# Side-chain changes in a nanobody against a bacterial copper chaperone

The target was a copper chaperone, or possibly one domain of it, from a Betaproteobacteria bacterium. The site lay mostly on its β-strands, with small contributions from a helix and a loop.

Target sequence: MKTLVVAIEGMHCDGCAGTIQGLLAVEDGIKASTVSFKEGRARVLYDPAVIGESRIVAAIEKAGYKVVSAA

Starting nanobody (VHH) sequence: QVQLQESGGGLVQAGGSLRLSCAASGSIANAVFLTWYRQAPGKQREWVATMESSGTTRYASSVEGRFTLSRDNAKNTVYLQMNSLKPEDTAVYYCNLETFTSEYWGQGTQVTVSS

Folding the sequences together gives this model.
């Protein structure tokens, strides 16, 4: 299990954070996620044997949000 | 710094129940993830269950339907209710708290399920 912290631009309310969290929740290999509008970040608990960081970033960007950093 | 202390482990027969507690020395209100892991002898540590900051709970498929994660913010305590226990649930159970910047571990509590 690994954790990724993703900095996200384009969130303007808690509704945006909920949208991103919902998209992450359906990805195979993501065990848990928290998206914070206030922090402008997501923290993702994932299985690296199933899903990689690039896929996680792509899911967020597909929703229309810009990923500034991921580590 | 947050310190975590697990309790409630012990010996139980298959089919039995145990409730684990994880008491935090500080507030858990800002936790991003509250997680239980377990480690059986000679095996890699295994993810069991996580509570997200929203209160949503996630479970490993091996425990879903049998284990229930909850919390009491007033007591700064996380609980793992384990029902229908099986010998393969035998492990040291570790509590884990993550914030956006930090990670804290308890020292573990032994759960032994006899057949």
């Amino acid at each position: 299990m690994k954790t990724l912290v993703v900095a996200i631009e384009g969130m303007h309310c808690d509704g945006c954070a909920g949208t991103i969290q919902g998209l992450l929740a359906v990805e195979d290999g993501i065990k848990a996620s928290t998206v914070s509008f206030k922090e402008g970040r997501a923290r993702v608990l994932y299985d690296p044997a199933v899903i990689g960081e690039s896929r996680i970033v792509a899911a967020i960007e597909k929703a229309g949000y810009k990923v500034v950093s991921a580590a | 710094q947050v310190q975590l202390q697990e309790s409630g482990g012990g010996l139980v027969q298959a089919g039995g129940s145990l409730r684990l507690s994880c008491a935090a020395s500080g507030s858990i209100a800002n936790a991003v993830f509250l997680t239980w892991y377990r480690q059986a002898p000679g095996k890699q540590r295994e993810w069991v269950a996580t509570m997200e900051s929203s209160g949503t709970t996630r479970y490993a498929s091996s425990v879903e339907g049998r284990f229930t994660l909850s919390r009491d913010n007033a007591k700064n305590t996380v609980y793992l209710q384990m029902n229908s226990l099986k010998p393969e649930d035998t492990a040291v159970y570790y509590c884990n708290l993550e914030t956006f910047t930090s990670e804290y571990w308890g020292q573990g509590t032994q759960v032994t399920v006899s057949s």

All structures and all effects on binding were computed, not measured. Each trial made one change to the template, meaning the best design so far, and was compared with it.

## Trial 1: F33D

The predicted outcome of F33D for target engagement was a large loss. Phe33, in the binder's CDR1, had rested against the target's Ala32, Ser33, Arg43, Val44 and Leu45. With aspartate, no reliable binding pose emerged, probably because burying a charge on this partly nonpolar patch was costly, even with Arg43 nearby.

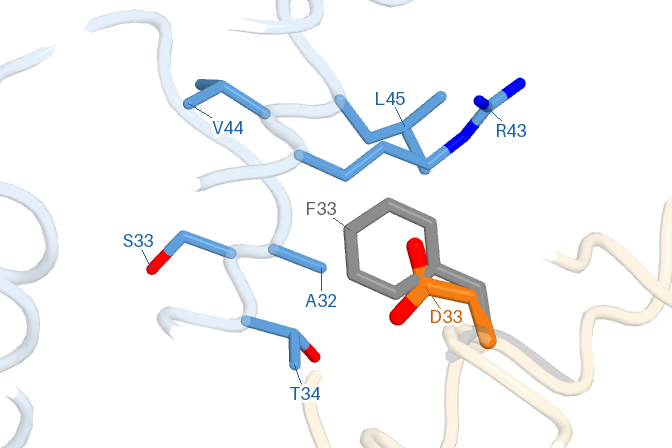
F33D overlaid on the template pose near target Arg43 and Leu45, with the old side chain gray, the new one orange and target residues blue. Dashes in these pictures mark polar contacts in a single prediction; a bond that most other predictions lack is treated as absent in the text.

## Trial 2: E98F

For this binder, E98F was predicted to hinder binding severely. Glu98 in CDR3 had formed a hydrogen bond to target Thr3 and a salt bridge with target Arg43. A phenyl ring can supply neither, which may explain why the variant could not be placed with confidence.

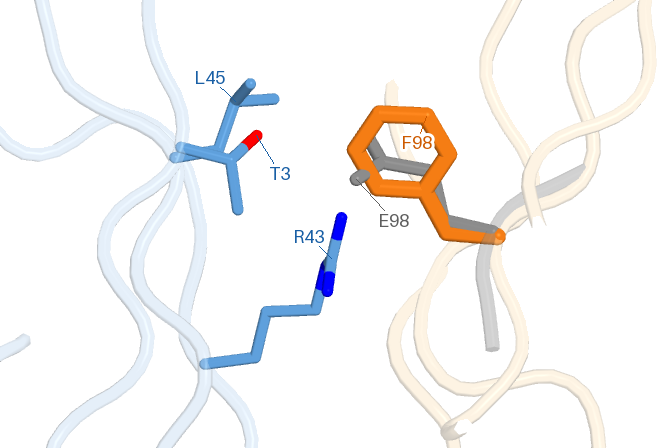
E98F overlaid on the template pose beside target Thr3, Arg43 and Leu45.

## Trial 3: S54K

With S54K, the binder was expected to hold the target more loosely. Ser54 in CDR2 had no consistent partner, yet lysine left the pose uncertain. The contacts did not explain this loss.

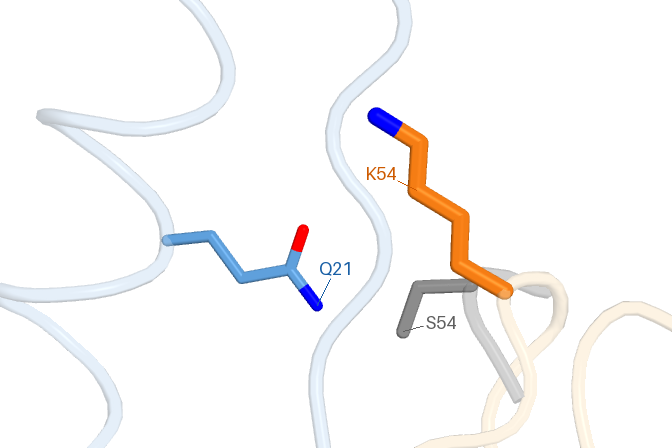
S54K shown with target Gln21.

## Trial 4: R58E

Taken alone, R58E gave much weaker modelled binding than the template. Arg58 in CDR2 had only grazed the target's Ala25, Lys31 and Ala32, so its contacts offered little explanation. Glutamate might have looked like a natural partner for Lys31, but no dependable complex resulted.

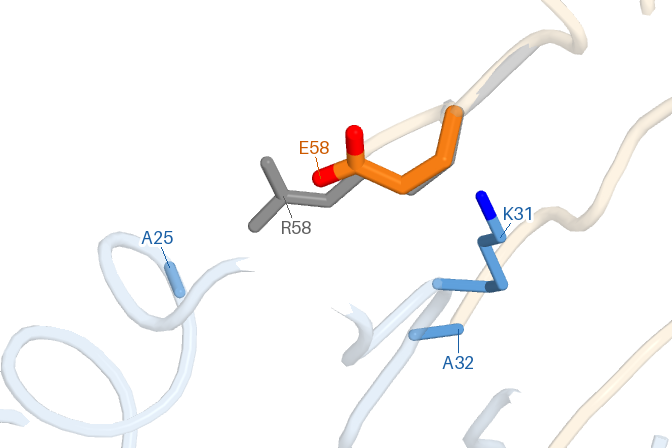
R58E overlaid on the template pose near target Ala25, Lys31 and Ala32.

## Trial 5: E98I

The computed result of E98I was a steep drop in binding. Isoleucine removed the carboxylate that had linked CDR3 to target Thr3 and Arg43, and the pose became unreliable. Like phenylalanine, it suggested that hydrophobic bulk could not replace the polar pairing.

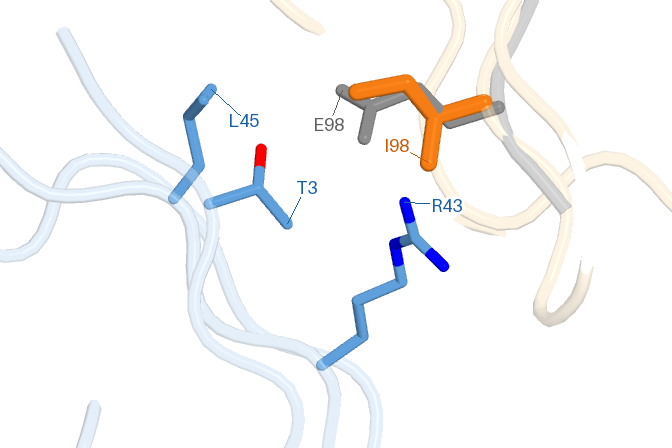
E98I beside target Thr3, Arg43 and Leu45.

## Trial 6: E52L

E52L greatly hindered predicted binding. Glu52 in CDR2 had lain against target Ala32 and made hydrogen bonds to target Gln21 and the backbone of target Ser33. A leucine side chain cannot form those bonds, a likely reason that no convincing pose remained.

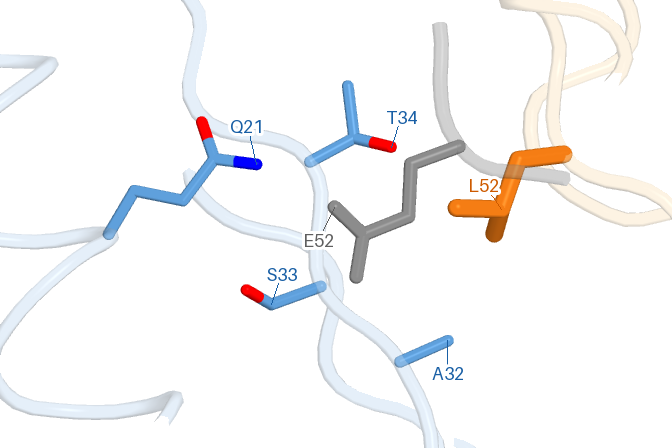
E52L among target Gln21, Ala32, Ser33 and Thr34.

## Trial 7: S53R

Once it carried S53R, the binder was predicted to bind more loosely. Ser53 in CDR2 had just brushed target Thr34, and the arginine variant had no well-defined placement. A long, charged side chain may have been hard to accommodate so near the strand. The starting design remained the template.

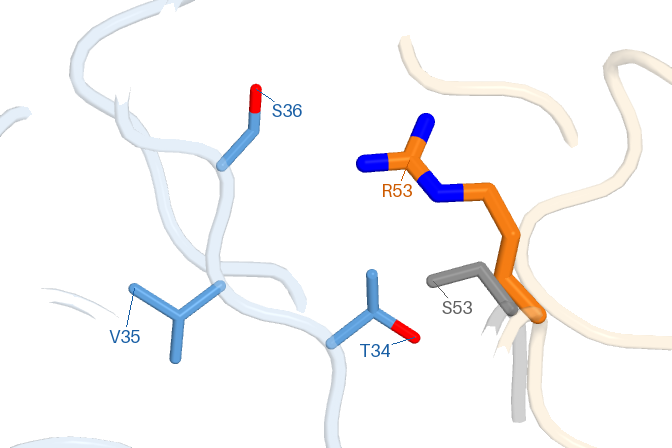
S53R next to target Thr34, Val35 and Ser36.

## Trial 8: F100W

On its own, F100W was predicted to bind more tightly than the template, and it was carried forward. Phe100 in CDR3 had covered the target's Ser36, Glu39, Arg41, Ala42 and Arg43, with a backbone hydrogen bond to Arg43. Tryptophan kept all of this and also reached target Thr34. The broader indole ring apparently covered enough extra surface to outweigh the loss of binder Val32's backbone hydrogen bond to that threonine.

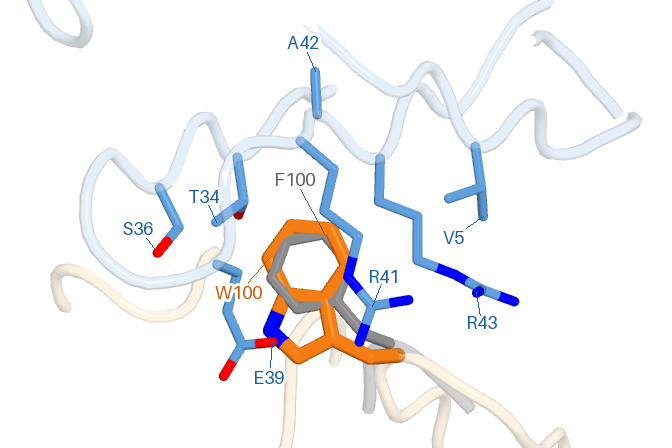
F100W with target Thr34, Ser36, Glu39, Arg41, Ala42 and Arg43.

## Trial 9: F33E

The modelled outcome of F33E was a large loss. The binder gave up its ring against target Ala32, Ser33 and Arg43 through Leu45, and no trustworthy pose was found. Glutamate's extra length did not rescue what aspartate had lost, which pointed to the charged group as the problem.

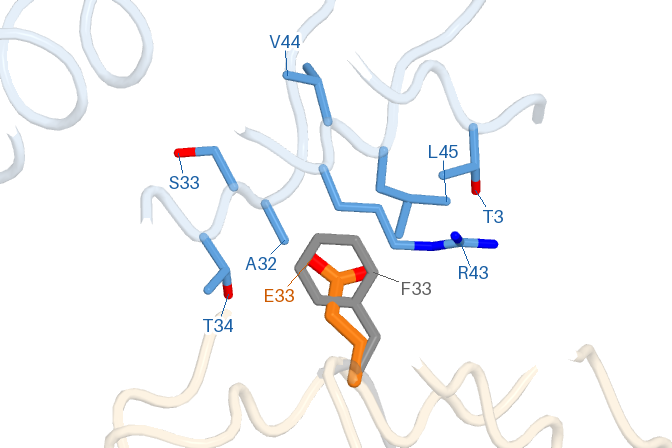
F33E overlaid on the template pose near target Ser33, Arg43 and Leu45.

## Trial 10: V32E

For this binder, V32E hindered computed binding. Val32 in CDR1 had nestled against target Thr34 and Arg43. Glutamate still touched Arg43, without forming a salt bridge, and exchanged the packing on Thr34 for a hydrogen bond. That bond perhaps failed to repay the cost of stripping water from a carboxylate.

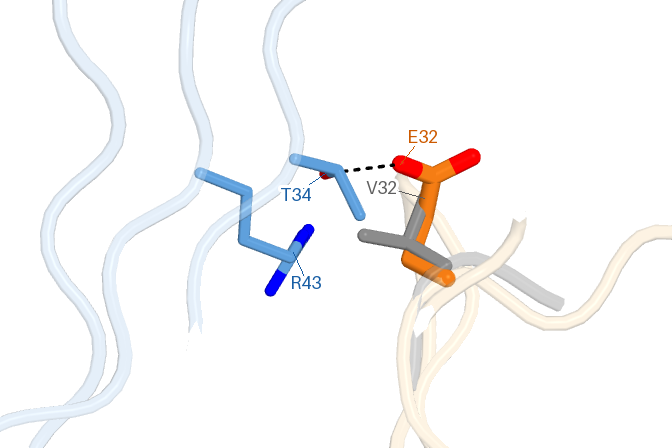
V32E beside target Thr34 and Arg43.

## Trial 11: R58F

With R58F in place, the binder was expected to bind far more loosely. Its Arg58 had only skimmed target Lys31 and Ala32, but phenylalanine left the pose unresolved, as glutamate had. The arginine may have served a structural or electrostatic role that these light contacts did not reveal.

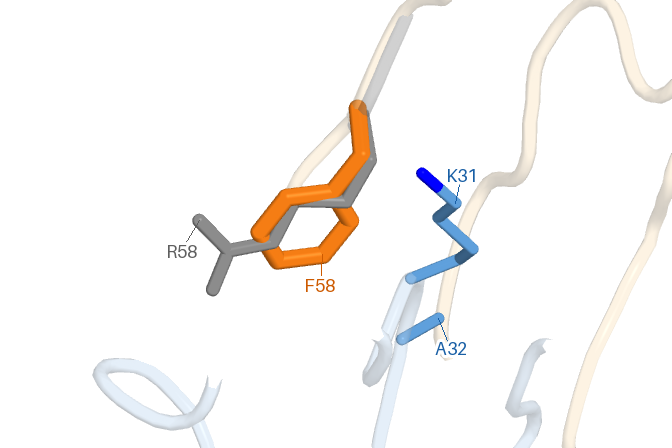
R58F overlaid on the template pose near target Lys31 and Ala32.

## Trial 12: F33L

Taken alone, F33L gave far tighter predicted binding, and it joined F100W in the template. Leucine kept phenylalanine's contacts with target Ser33 and Arg43 but dropped those with Ala32, Val44 and Leu45. Binder Thr50 also lost touch with target Leu45.

The gains appeared at target Thr34, where binder Val32 recovered its backbone hydrogen bond and binder Ser53 added both packing and a backbone hydrogen bond. A smaller, still nonpolar side chain plausibly let CDR1 and CDR2 settle closer to the strand.

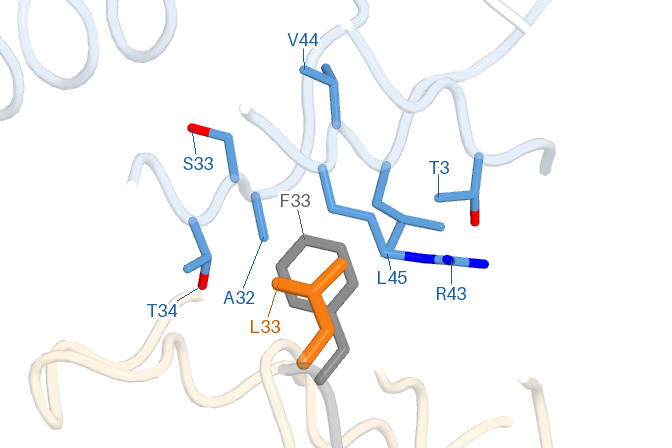
F33L with target Ala32, Ser33, Thr34, Arg43, Val44 and Leu45.

## Trial 13: L33Q

The predicted effect of L33Q on engagement was a heavy loss. The binder's leucine had sat against target Ser33 and Arg43, whereas glutamine yielded no credible pose. Since glutamine is neutral and of similar size, this position seemed to disfavor polarity even without a charge.

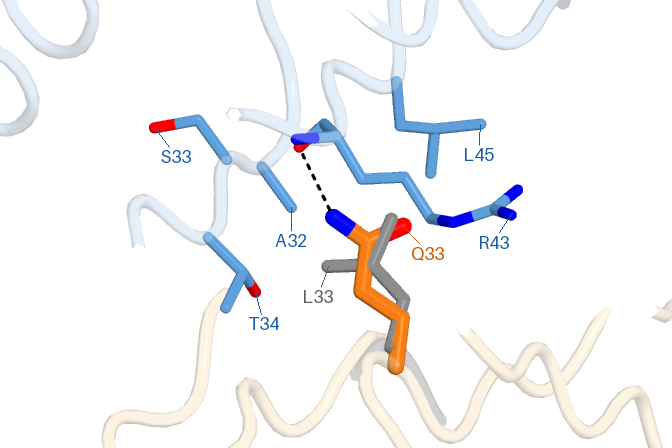
L33Q near target Ser33, Arg43 and Leu45.

## Trial 14: E98N

E98N sharply hindered modelled binding. Binder Glu98 had been touching both target Thr3 and Arg43, with its hydrogen bond and salt bridge intact. Asparagine can form hydrogen bonds but cannot pair ionically, so the doubtful pose that followed suggested a need for negative charge.

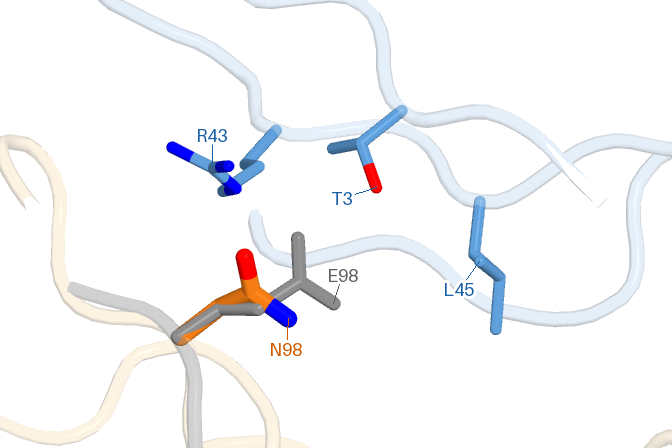
E98N overlaid on the template pose beside target Thr3, Arg43 and Leu45.

## Trial 15: W100Y

Once W100Y was introduced, the binder was predicted to hold the target much more loosely. Its tryptophan had spanned the target from Thr34 and Ser36 across to Arg43, while tyrosine gave no secure placement. Smaller size may not have been the whole cause, since phenylalanine had supported a pose in an earlier template. The hydroxyl may also have fitted poorly.

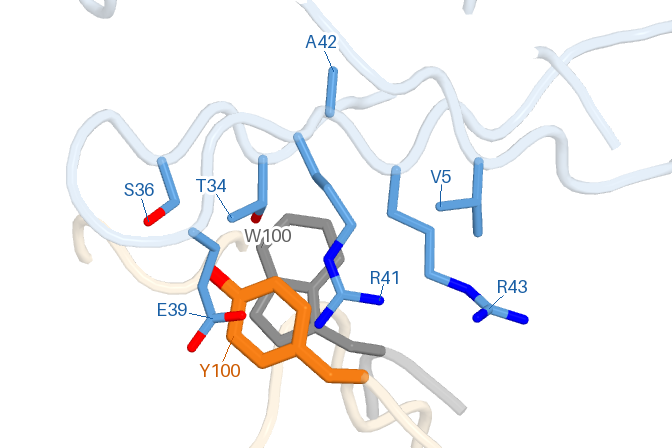
W100Y overlaid on the template pose near target Thr34, Ser36, Arg41 and Arg43.

## Trial 16: T99N

By itself, the T99N variant was expected to bind about as tightly as the template, and Thr99 was retained. Both residues made the same backbone hydrogen bond from CDR3 to target Arg43, which probably explains why the side chain mattered little.

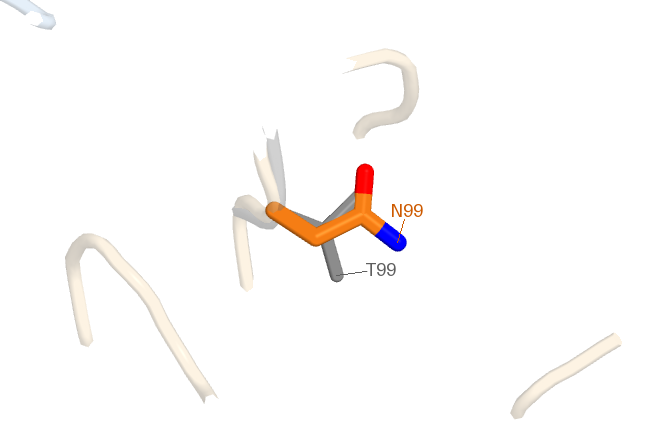
A close-up of T99N in the binder.

## Trial 17: W100K

The computed outcome of W100K was a large loss. Lysine might in principle have paired with target Glu39, but the variant could not be positioned reliably. A flexible cation was presumably a poor substitute for a flat ring lying against target Arg41 and Arg43.

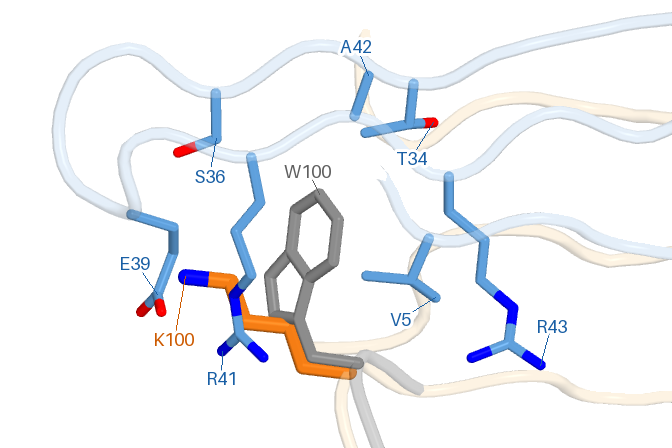
W100K overlaid on the template pose near target Glu39, Arg41 and Arg43.

## Trial 18: E98D

For this binder, E98D helped predicted binding and entered the template. Aspartate kept the packing and salt bridge with target Arg43 while giving up glutamate's contacts with target Thr3. Binder Trp100 also lost its backbone hydrogen bond to Arg43.

No new contact explained the gain, although a shorter acid may hold the salt bridge at a lower cost in flexibility. The contrast with asparagine, nearly identical in shape, strengthened the case for charge.

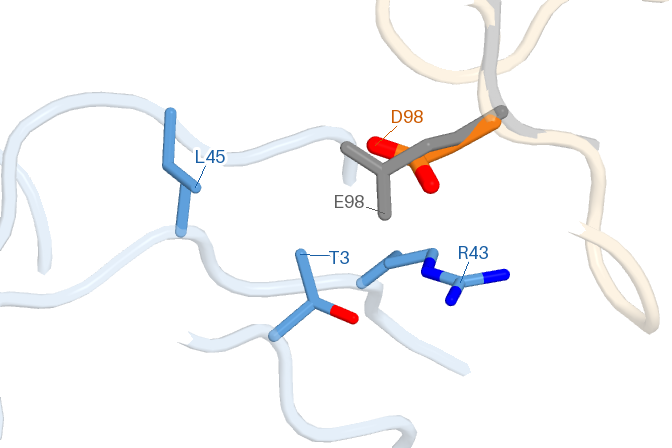
E98D beside target Thr3, Arg43 and Leu45.

## Trial 19: S102G

With S102G, the binder was modelled as binding more loosely, so the change was dropped. Ser102 in CDR3 had only marginal contact with target Arg43. Glycine had no steady partner, and binder Trp100 lost its contact with target Thr34. A more flexible loop may have held the indole less firmly in place.

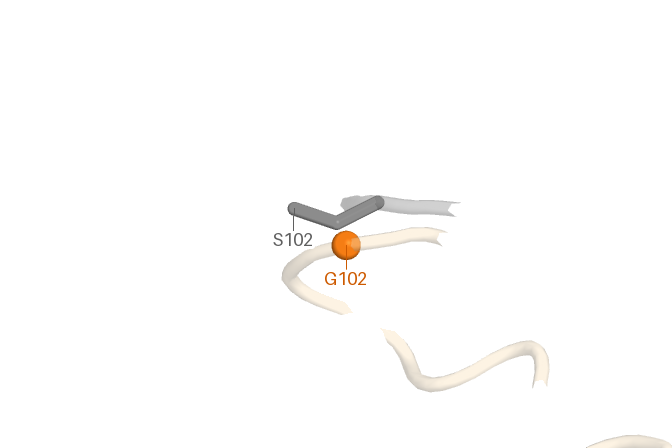
A close-up of S102G in the binder.

## The resulting design: F33L/E98D/F100W

The best design carried F33L/E98D/F100W and was predicted to bind far better than the start, with a confidently modelled interface.

Final sequence: QVQLQESGGGLVQAGGSLRLSCAASGSIANAVLLTWYRQAPGKQREWVATMESSGTTRYASSVEGRFTLSRDNAKNTVYLQMNSLKPEDTAVYYCNLDTWTSEYWGQGTQVTVSS

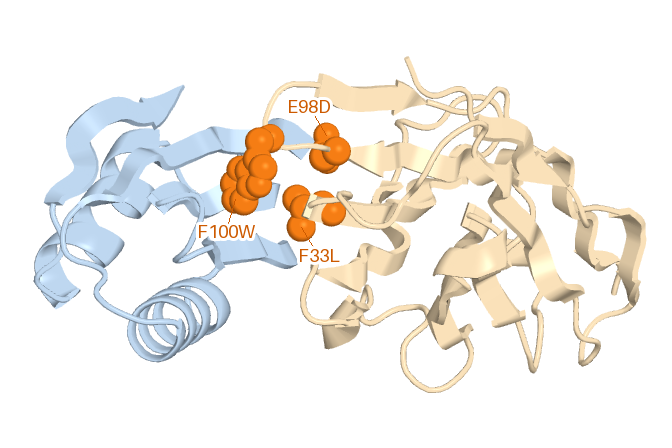
The whole final complex, with the target pale blue, the binder pale orange and the F33L/E98D/F100W side chains as orange spheres.

## What this target wants from a binder

The predictions favored a binder that surrounded target Arg43 and made hydrogen bonds along the strand bearing target Ser33 and Thr34. That meant a medium-sized nonpolar leucine at binder position 33, an acid at 98, preferably aspartate, and a broad tryptophan ring at 100.

They also favored keeping binder Val32 and the small Ser53 against target Thr34, and binder Glu52 for its bonds to target Gln21 and Ser33. The binder's framework residues Tyr37 and Trp47 lay against target Met1 but were never varied. Binder position 99, which bonded through the backbone, tolerated asparagine.

The changes to avoid in the binder were polar or charged residues at 33, neutral ones at 98, tyrosine or lysine at 100, glutamate at 32, leucine at 52 and arginine at 53. The replacements tried at Ser54, Arg58 and Ser102 also lowered predicted binding, so having little contact with the target did not make a position free to change.